Substitutions in an antibody Fv against a YraN family protein

Our target was a YraN family protein from Glycomyces: MSIEEAGPHELGRLGERFAAAHLRRDRMQLLERNWKHRLGEIDLIARQRDVVVFCEVKTRRSERYGGPLAAVDGEKLRRVDRLARAWLKEHCRSSQPWRVDRMGLTVADGSRIVLEHRWGIRHGLQPDQHGLHDRDDRGGRDR

We began with this Fv, numbered sequentially along each chain: VH: EVKLVESGGGLVKPGGSLKLSCTASGINFSLFELSWVRQIPEKRLEWVASIDNESEIYYPDSVKGRFTISRDNVRNILYLQMSSLRSEDTALYYCARGAYFSYWGQGTLVTVSS VL: DIVMTQAAFSNPVTLGTSASISCRSTKSLQRSPNYNDLYWYLQKPGQSPQLLIYQAKYRFSGVPDRFSSSGSGTDFTLRISRVEAEDVGVYYCAQDYDFPLTFGGGTKLEIK

The two are predicted to dock like this:
């Protein structure tokens, strides 16, 4: 199926594939794709050194009324924060630094893809301030 | 409280070898990047080596081939094996945790002198 | 390698007034409009460095709100409002945009 013929679902999958390739070119290791949780889902989860990167991908066909990375309200940011923390807890990484990135892909005339990567719309970096550990894969930290 | 303590520094002749250690209390190293950073007295800081939480290793050209960083996540120890030491390696060597160097030790002094 | 440049000394400041410390890089450190791979550290006399600001914007835990960072791309400024005696030391900027990781030469904050 050509990119111009893709419906919304197919377009989203294509956008996520391009986003994943972009993260790999930036030397990030992909950990998860389309991770689902009762609170929602996260499109891509990657590692950059010891930083966990949660990436939301938004794909649109036109920039006529604004780009795919229009401002995100505080409620959506809080939901993404909860999802990120849930993933970190499930994988025994609650103390690692993490951030949330957004990736916008615009499909323009002629099936061109324009990619914008916004780093760090959300972050966490204070493992000892949070002191609590659900499970550690080494079992070494207590509060 | 996170505390990092370096040890193993000392006086060594040019061409010699020395092994530095860094231990931590109150934290687990296993999930974090660990680094060595050195400071020549009254001069700038210089990154020396990093090992990430998946044991990928990074060095600048100035020490590549002479220094080896390693970690023992069971014992919660970071190491720096230095060989072929030169006078320009004389510095205070710090251990740092995290990709952003969030926590630093007090440093251990390495002096390379004839 | 990305070279980070700082003046060796700040202009001396009176306690309770503001100080600014500049840092310049030879390449842009900007990943996105509000994300720069620039970090600020303070080394107090006789102590090891401590993280103050990460990503050119965010204060590390326990850092007073009188410290702030501004700038983007190649030019960055650390601002200290209401300077206190405990702020004396050498301030370093550093970049984590490309390996090798590099530090500026440090700027010594002086009190009149």
């Amino acid at each position: 199926m050509s990119i111009e013929e893709a419906g919304p679902h197919e377009l989203g999958r294509l956008g996520e594939r391009f986003a994943a390739a972009h993260l790999r070119r930036d030397r990030m290791q992909l950990l998860e794709r389309n991770w689902k949780h009762r609170l929602g889902e996260i499109d891509l989860i990657a590692r950059q050194r010891d930083v966990v990167v949660f990436c939301e991908v938004k794909t649109r066909r036109s920039e006529r009324y604004g780009g795919p990375l229009a401002a995100v309200d505080g409620e959506k940011l809080r939901r993404v924060d909860r999802l990120a923390r849930a993933w970190l807890k499930e994988h025994c990484r609650s103390s690692q630094p993490w951030r949330v990135d957004r990736m916008g892909l615009t499909v323009a005339d002629g099936s061109r893809i324009v990619l914008e990567h916004r780093w760090g719309i959300r972050h966490g970096l204070q493992p000892d301030q949070h002191g609590l550990h659900d499970r550690d894969d080494r079992g070494g930290r207590d509060r | 409280e996170v505390k990092l303590v370096e040890s193993g520094g000392g006086l060594v002749k040019p061409g010699g070898s020395l092994k530095l250690s860094c231990t931590a209390s109150g934290i687990n190293f296993s999930l974090f990047e660990l680094s060595w950073v050195r400071q020549i007295p009254e001069k700038r800081l210089e990154w020396v080596a990093s090992i990430d939480n998946e044991s990928e290793i990074y060095y600048p050209d100035s020490v590549k081939g002479r220094f080896t960083i390693s970690r023992d996540n069971v014992r919660n120890i970071l190491y720096l094996q230095m060989s072929s030491l030169r006078s320009e390696d004389t510095a205070l060597y710090y251990c740092a945790r995290g990709a952003y160097f969030s926590y630093w030790g007090q440093g251990t002094l390495v002096t390379v002198s004839s | 390698d990305i070279v980070m440049t700082q003046a060796a000394f700040s202009n001396p400041v009176t306690l309770g007034t503001s100080a600014s410390i500049s840092c310049r890089s030879t390449k842009s450190l900007q990943r996105s409009p509000n994300y720069n791979d620039l970090y600020w550290y303070l080394q107090k006399p006789g102590q090891s460095p401590q993280l103050l600001i990460y990503q050119a914007k965010y204060r590390f835990s326990g850092v007073p709100d009188r410290f702030s960072s501004s700038g983007s791309g190649t030019d960055f400024t650390l601002r200290i409002s209401r300077v206190e005696a405990e702020d004396v030391g050498v301030y370093y900027c550093a970049q984590d945009y490309d390996f090798p990781l590099t530090f500026g030469g440090g700027t010594k904050l002086e009190i009149k």

Every structure and effect on binding here was computed, so take each as a plausible guess rather than a measurement.

The first trial paired heavy S30D with heavy F32S. S30 had no steady contact, while F32 lay against target S95 and Q96. For predicted binding, the pair was very harmful. The variant could not be placed confidently on the target. Losing the phenyl ring may have removed useful packing, but the added charge could also have mattered.

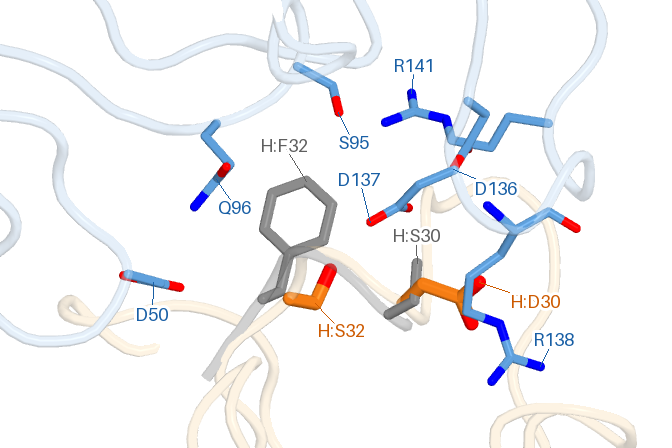
Heavy F32S and S30D overlaid on the parent's pose near target D50, S95 and Q96, with old side chains gray, new ones orange and target residues blue. Dashes in these pictures mark polar contacts in a single prediction; the text follows the consensus of the predictions, so the two can differ.

Next came heavy S30G, at that same free serine, with light R31F, whose arginine rested on target W119. Were the binder to take on both, the expected result would be a large loss of binding. No reliable pose emerged. Perhaps a rigid ring could not follow the tryptophan's surface as arginine had, or glycine loosened the heavy loop.

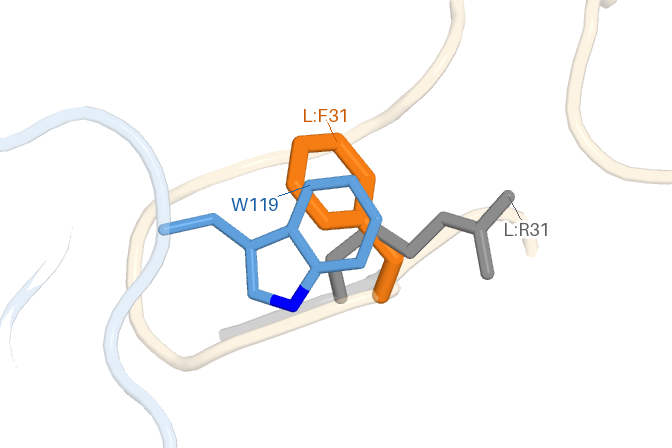
Light R31F overlaid on the parent's pose beside target W119.

The third trial combined heavy G98R and light S32A. The glycine grazed target D50, and the serine touched target R118 and W119, hydrogen bonding to the latter's backbone. So edited, the binder was predicted to bind far less strongly. Its placement was uncertain. Alanine has no hydroxyl to offer, and arginine may have crowded CDR-H3.

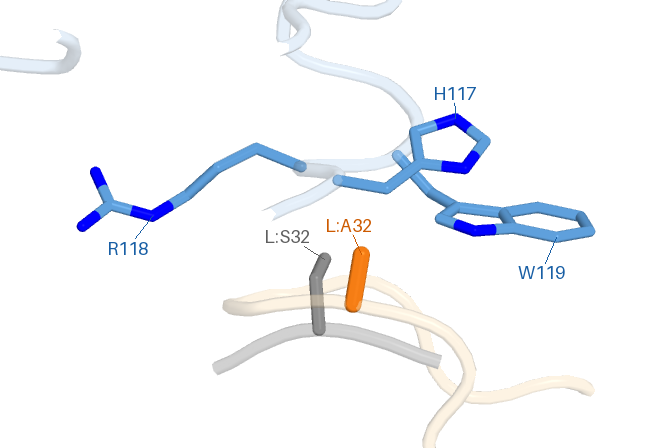
Light S32A overlaid on the parent's pose near target H117, R118 and W119.

Heavy S30E then arrived with heavy Y100W. Only the tyrosine had steady partners, target V51 and L125. Computed against the parent, the outcome was strongly negative, with no trustworthy pose. The larger ring may not have fitted that hydrophobic patch. Notice, though, that heavy S30 had now changed in three losing pairs, so we could not assume it was innocent.

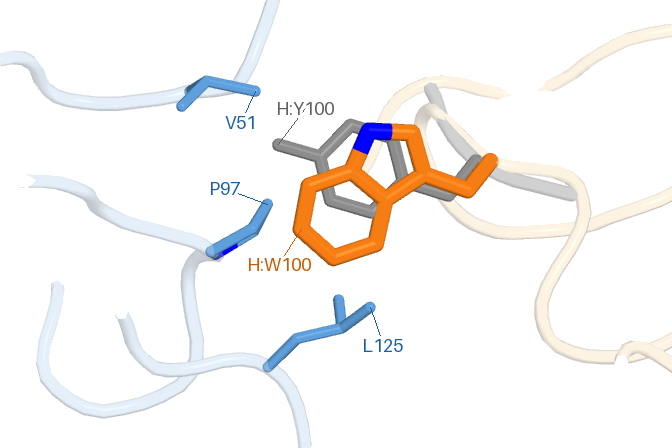
Heavy Y100W overlaid on the parent's pose near target V51, P97 and L125.

The fifth trial was light N34D alone, at a CDR-L1 position with no lasting target contact. Per the model, it probably boosted affinity, and this variant became the parent. The aspartate found no steady partner either, and heavy V2 lost its contact with target D128. The contacts did not explain the gain, although longer-range attraction to the target's arginines was conceivable.

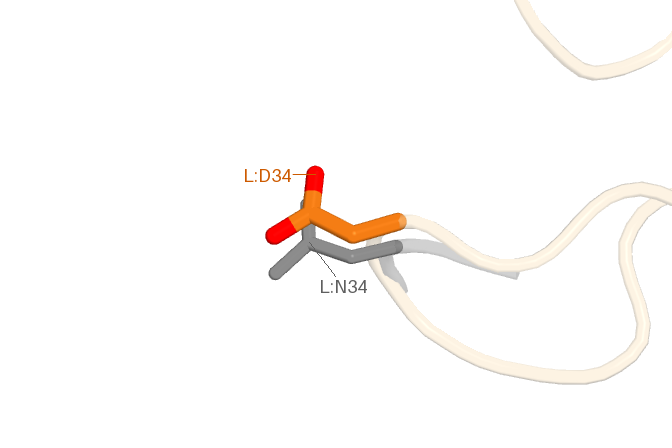
Light N34D, with no target residue close enough to be drawn.

Then came heavy N53D and S102Q. The asparagine hydrogen bonded to target R47 and leaned on target D50, while the serine just brushed target L125. As for this pair, the binder ended up binding far worse in the prediction. It had no dependable pose. An acid beside target D50 might have been repelled, though the longer glutamine could have contributed.

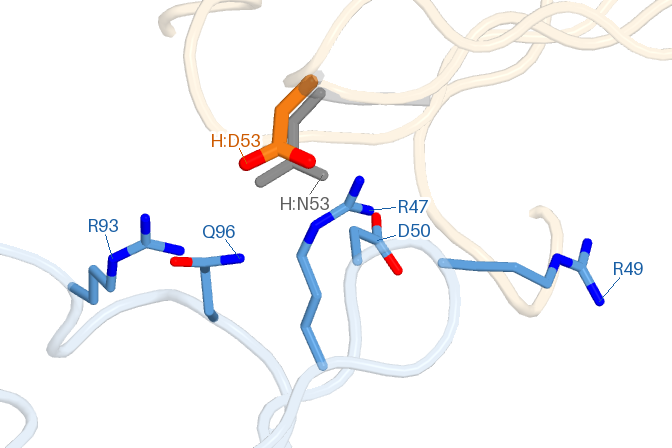
Heavy N53D overlaid on the parent's pose near target R47, R49 and D50.

The seventh trial made light F60V and D96Q. The phenylalanine sat against target L125, and the aspartate formed a salt bridge with target R49. For modelled binding, these substitutions were severely damaging, and no confident arrangement was found. Glutamine cannot keep a salt bridge and valine offers less hydrophobic surface, so either could have been responsible.

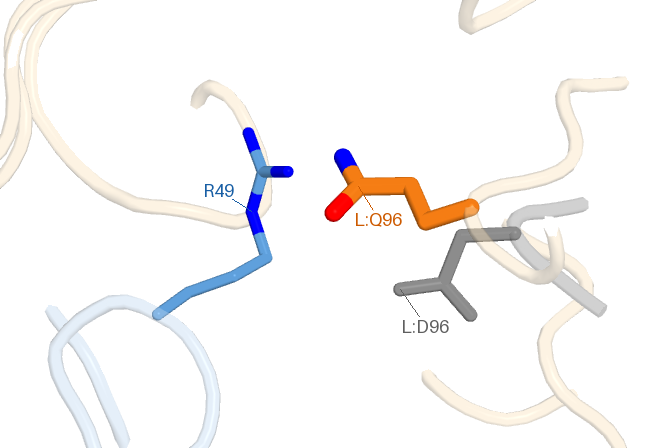
Light D96Q beside target R49.

Heavy F32S returned, now with heavy S55G. In this parent the phenylalanine touched target S95, Q96 and P97, and heavy S55 had no regular partner. Taking on both would, by prediction, cost the binder dearly. Again the pose was unresolved. Two losses sharing F32S suggested that a small polar residue did not suit this spot, though neither isolated it.

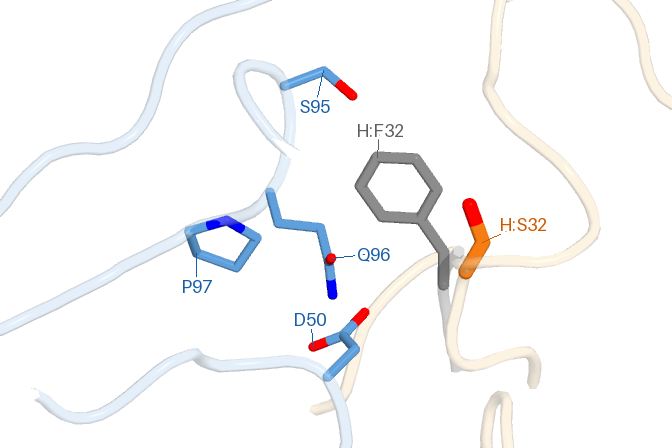
Heavy F32S overlaid on the parent's pose near target D50, S95, Q96 and P97.

The ninth trial joined heavy N28K and D52E. The asparagine skimmed target D128, while the aspartate made a salt bridge to target R47 and lay against target R49. With these substitutions the binder was expected to bind more strongly, and both were carried forward. Glutamate kept the aspartate's contacts, and lysine lightly touched target C92 and D128. Heavy N53 let go of target R47 and D50, and heavy E54 also left R47. A longer acid may have reached that arginine more comfortably, or lysine may have suited the acidic D128.

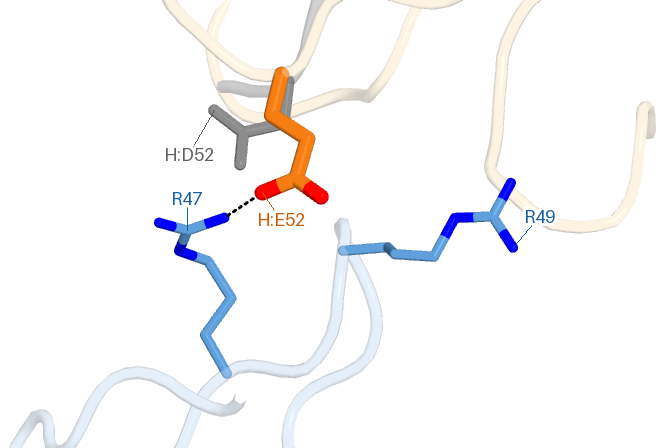
Heavy D52E with target R47 and R49.

Heavy F32W followed on its own, replacing the ring that rested on target S95 and Q96. Against the parent, the computed outcome was sharply negative. Tryptophan kept those contacts and added target D50 and P97, but heavy E33 lost its backbone hydrogen bond to D50. So touching more of the target was no guarantee of a gain: the extra bulk probably disturbed a neighboring polar interaction.

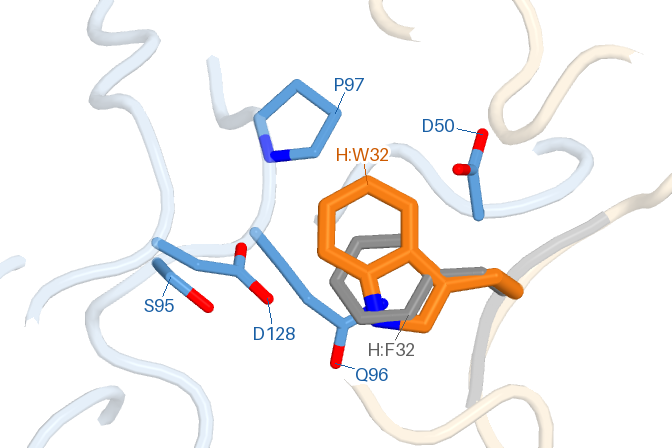
Heavy F32W among target D50, S95, Q96 and P97.

The eleventh trial brought heavy E56G and A99S. The glutamate scarcely reached target R47, while the alanine touched target R49 and made a backbone hydrogen bond to target D50. According to the model, the pair probably raised affinity, giving us a new parent. Glycine had no steady contact. Serine gave up the packing on R49, kept the backbone bond and added a hydrogen bond to D50. A small hydroxyl beside a carboxylate was an appealing explanation, but the glycine might have shared the credit.

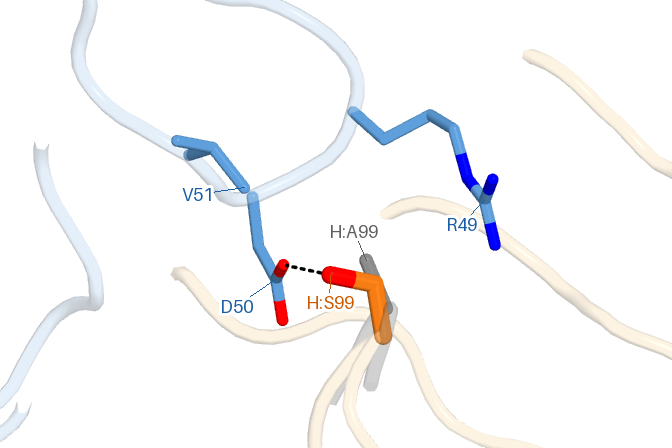
Heavy A99S with target R49, D50 and V51.

Next was heavy K28R, where the lysine now lay against target L132. As for this substitution, predicted binding ended up about where it had been, and the parent stayed. Arginine only grazed target D128 and H133, suggesting that the L132 contact was not essential.

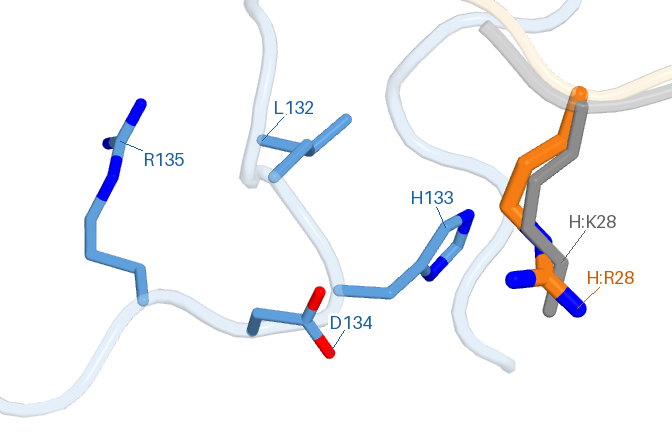
Heavy K28R near target L132, H133, D134 and R135.

The thirteenth trial paired heavy S99K with light Y58S. The serine was hydrogen bonded to target D50, and the tyrosine rested on target H123. For predicted binding, this was highly detrimental, leaving no credible pose. Despite its complementary charge, lysine may have been too long for a site that accepted alanine and serine. Removing the tyrosine ring was another possible cause.

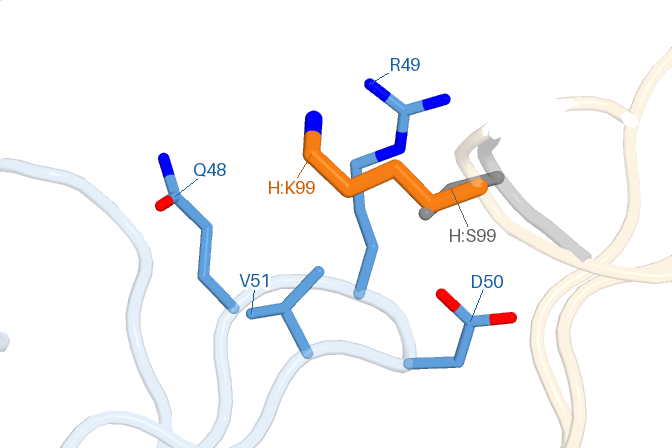
Heavy S99K overlaid on the parent's pose near target Q48, R49, D50 and V51.

Heavy Y103D came with light Y35S. The heavy tyrosine hydrogen bonded to the backbone of target D128, and the light one covered target R99, W119 and G120. Were the binder to adopt both, we would expect little change in binding, so the parent was retained. The aspartate had no steady contact, the serine kept only W119, and the pose shifted. Light D34 met target I121, while light Y54 traded its hydrogen bond to target H123 for one to the backbone of target L125 and touched target G124. Those gains may have offset the losses.

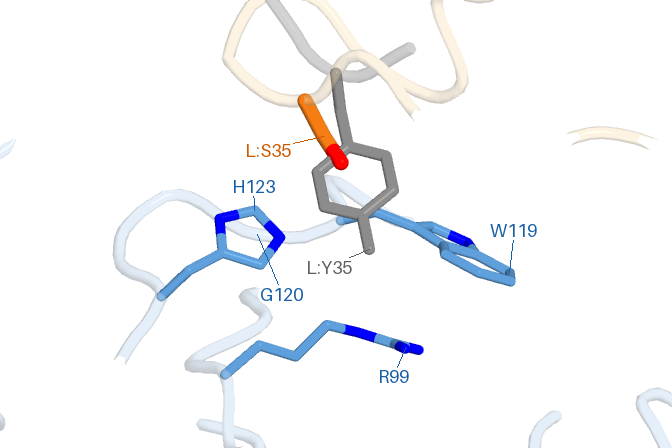
Light Y35S near target R99, W119, G120 and H123.

The fifteenth trial made heavy K28Y and L31K. The lysine touched target L132, and the leucine lay on target R93 and Q96, with a backbone hydrogen bond to Q96. Edited this way, the binder was predicted to bind about as strongly, and the parent stood. Tyrosine just brushed target D134. The new lysine stayed against R93 despite their like charges, and lost the packing on Q96 but kept the backbone bond. That bond may have mattered more than the side chain's identity.

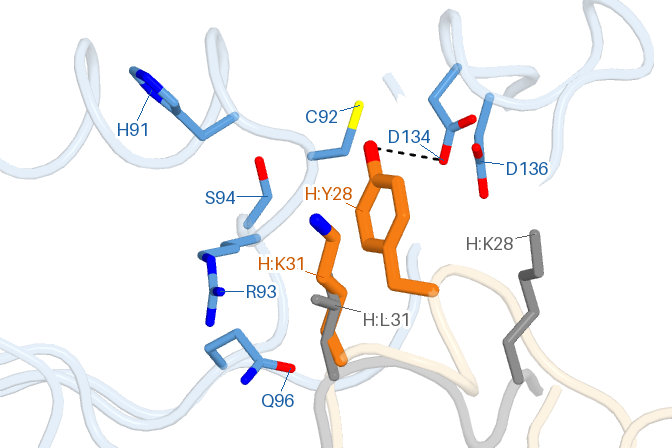
Heavy L31K and K28Y near target R93, Q96 and D134.

Heavy F32V was then combined with light Y35H. The phenylalanine touched target S95 and Q96, and the tyrosine target R99, W119 and G120. Computed against the parent, the outcome was flat, and neither was kept. Valine held on to Q96, while histidine retained R99 and W119 and both touched and hydrogen bonded to target H123. Heavy R97 gained a hydrogen bond to target S95, and light Y54 again exchanged its bond to H123 for contacts with target G124 and the L125 backbone. Valine perhaps preserved enough nonpolar packing without tryptophan's bulk, though the new bonds could have masked a cost.

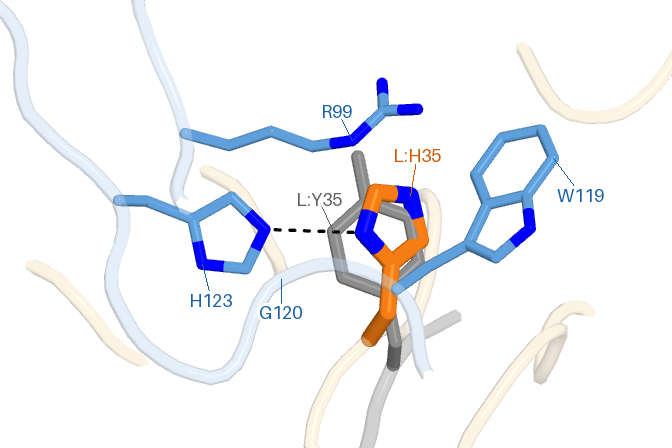
Light Y35H with target R99, W119, G120 and H123.

The best design was therefore the one from the eleventh trial, carrying light N34D and heavy N28K, D52E, E56G and A99S. It was predicted to bind far better than the start, with a confidently modelled interface.

Here is its sequence: VH: EVKLVESGGGLVKPGGSLKLSCTASGIKFSLFELSWVRQIPEKRLEWVASIENESGIYYPDSVKGRFTISRDNVRNILYLQMSSLRSEDTALYYCARGSYFSYWGQGTLVTVSS VL: DIVMTQAAFSNPVTLGTSASISCRSTKSLQRSPDYNDLYWYLQKPGQSPQLLIYQAKYRFSGVPDRFSSSGSGTDFTLRISRVEAEDVGVYYCAQDYDFPLTFGGGTKLEIK

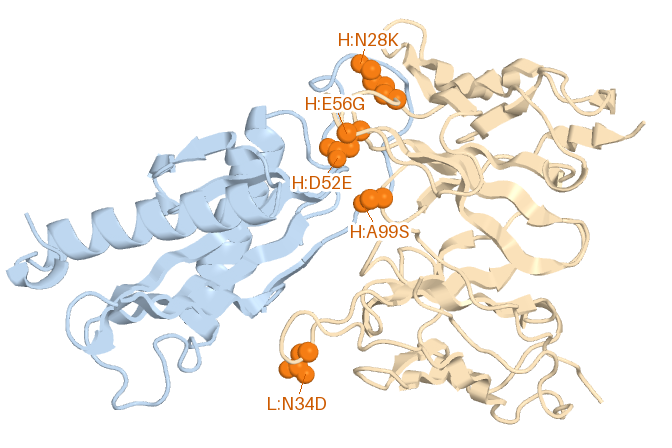
The whole final complex, with the target pale blue, the binder pale orange and side chains that differ from the start as orange spheres.

So what did this target want? The predictions favored acids facing its arginines, with heavy E52 at target R47, and heavy E33 and light D96 at target R49. Beside target D50 they favored a small residue at heavy 99, where serine could hydrogen bond. The best design kept aromatic rings around target V51, H123 and L125, from heavy Y100 and light Y54, Y58 and F60, and held target W119 with light R31 and S32. Heavy 32 seemed to need a moderately sized hydrophobic residue against target Q96. Aspartate at light 34 was the only gain traced to a single substitution, while heavy 28, 31 and 103 and light 35 tolerated the changes tried.

The predictions argued most directly against tryptophan at heavy 32. Less certainly, because the substitutions came in pairs, they discouraged serine there, changes at heavy 30, extra bulk at heavy 98 to 100, an acid at heavy 53, and giving up the light chain's salt bridge to target R49.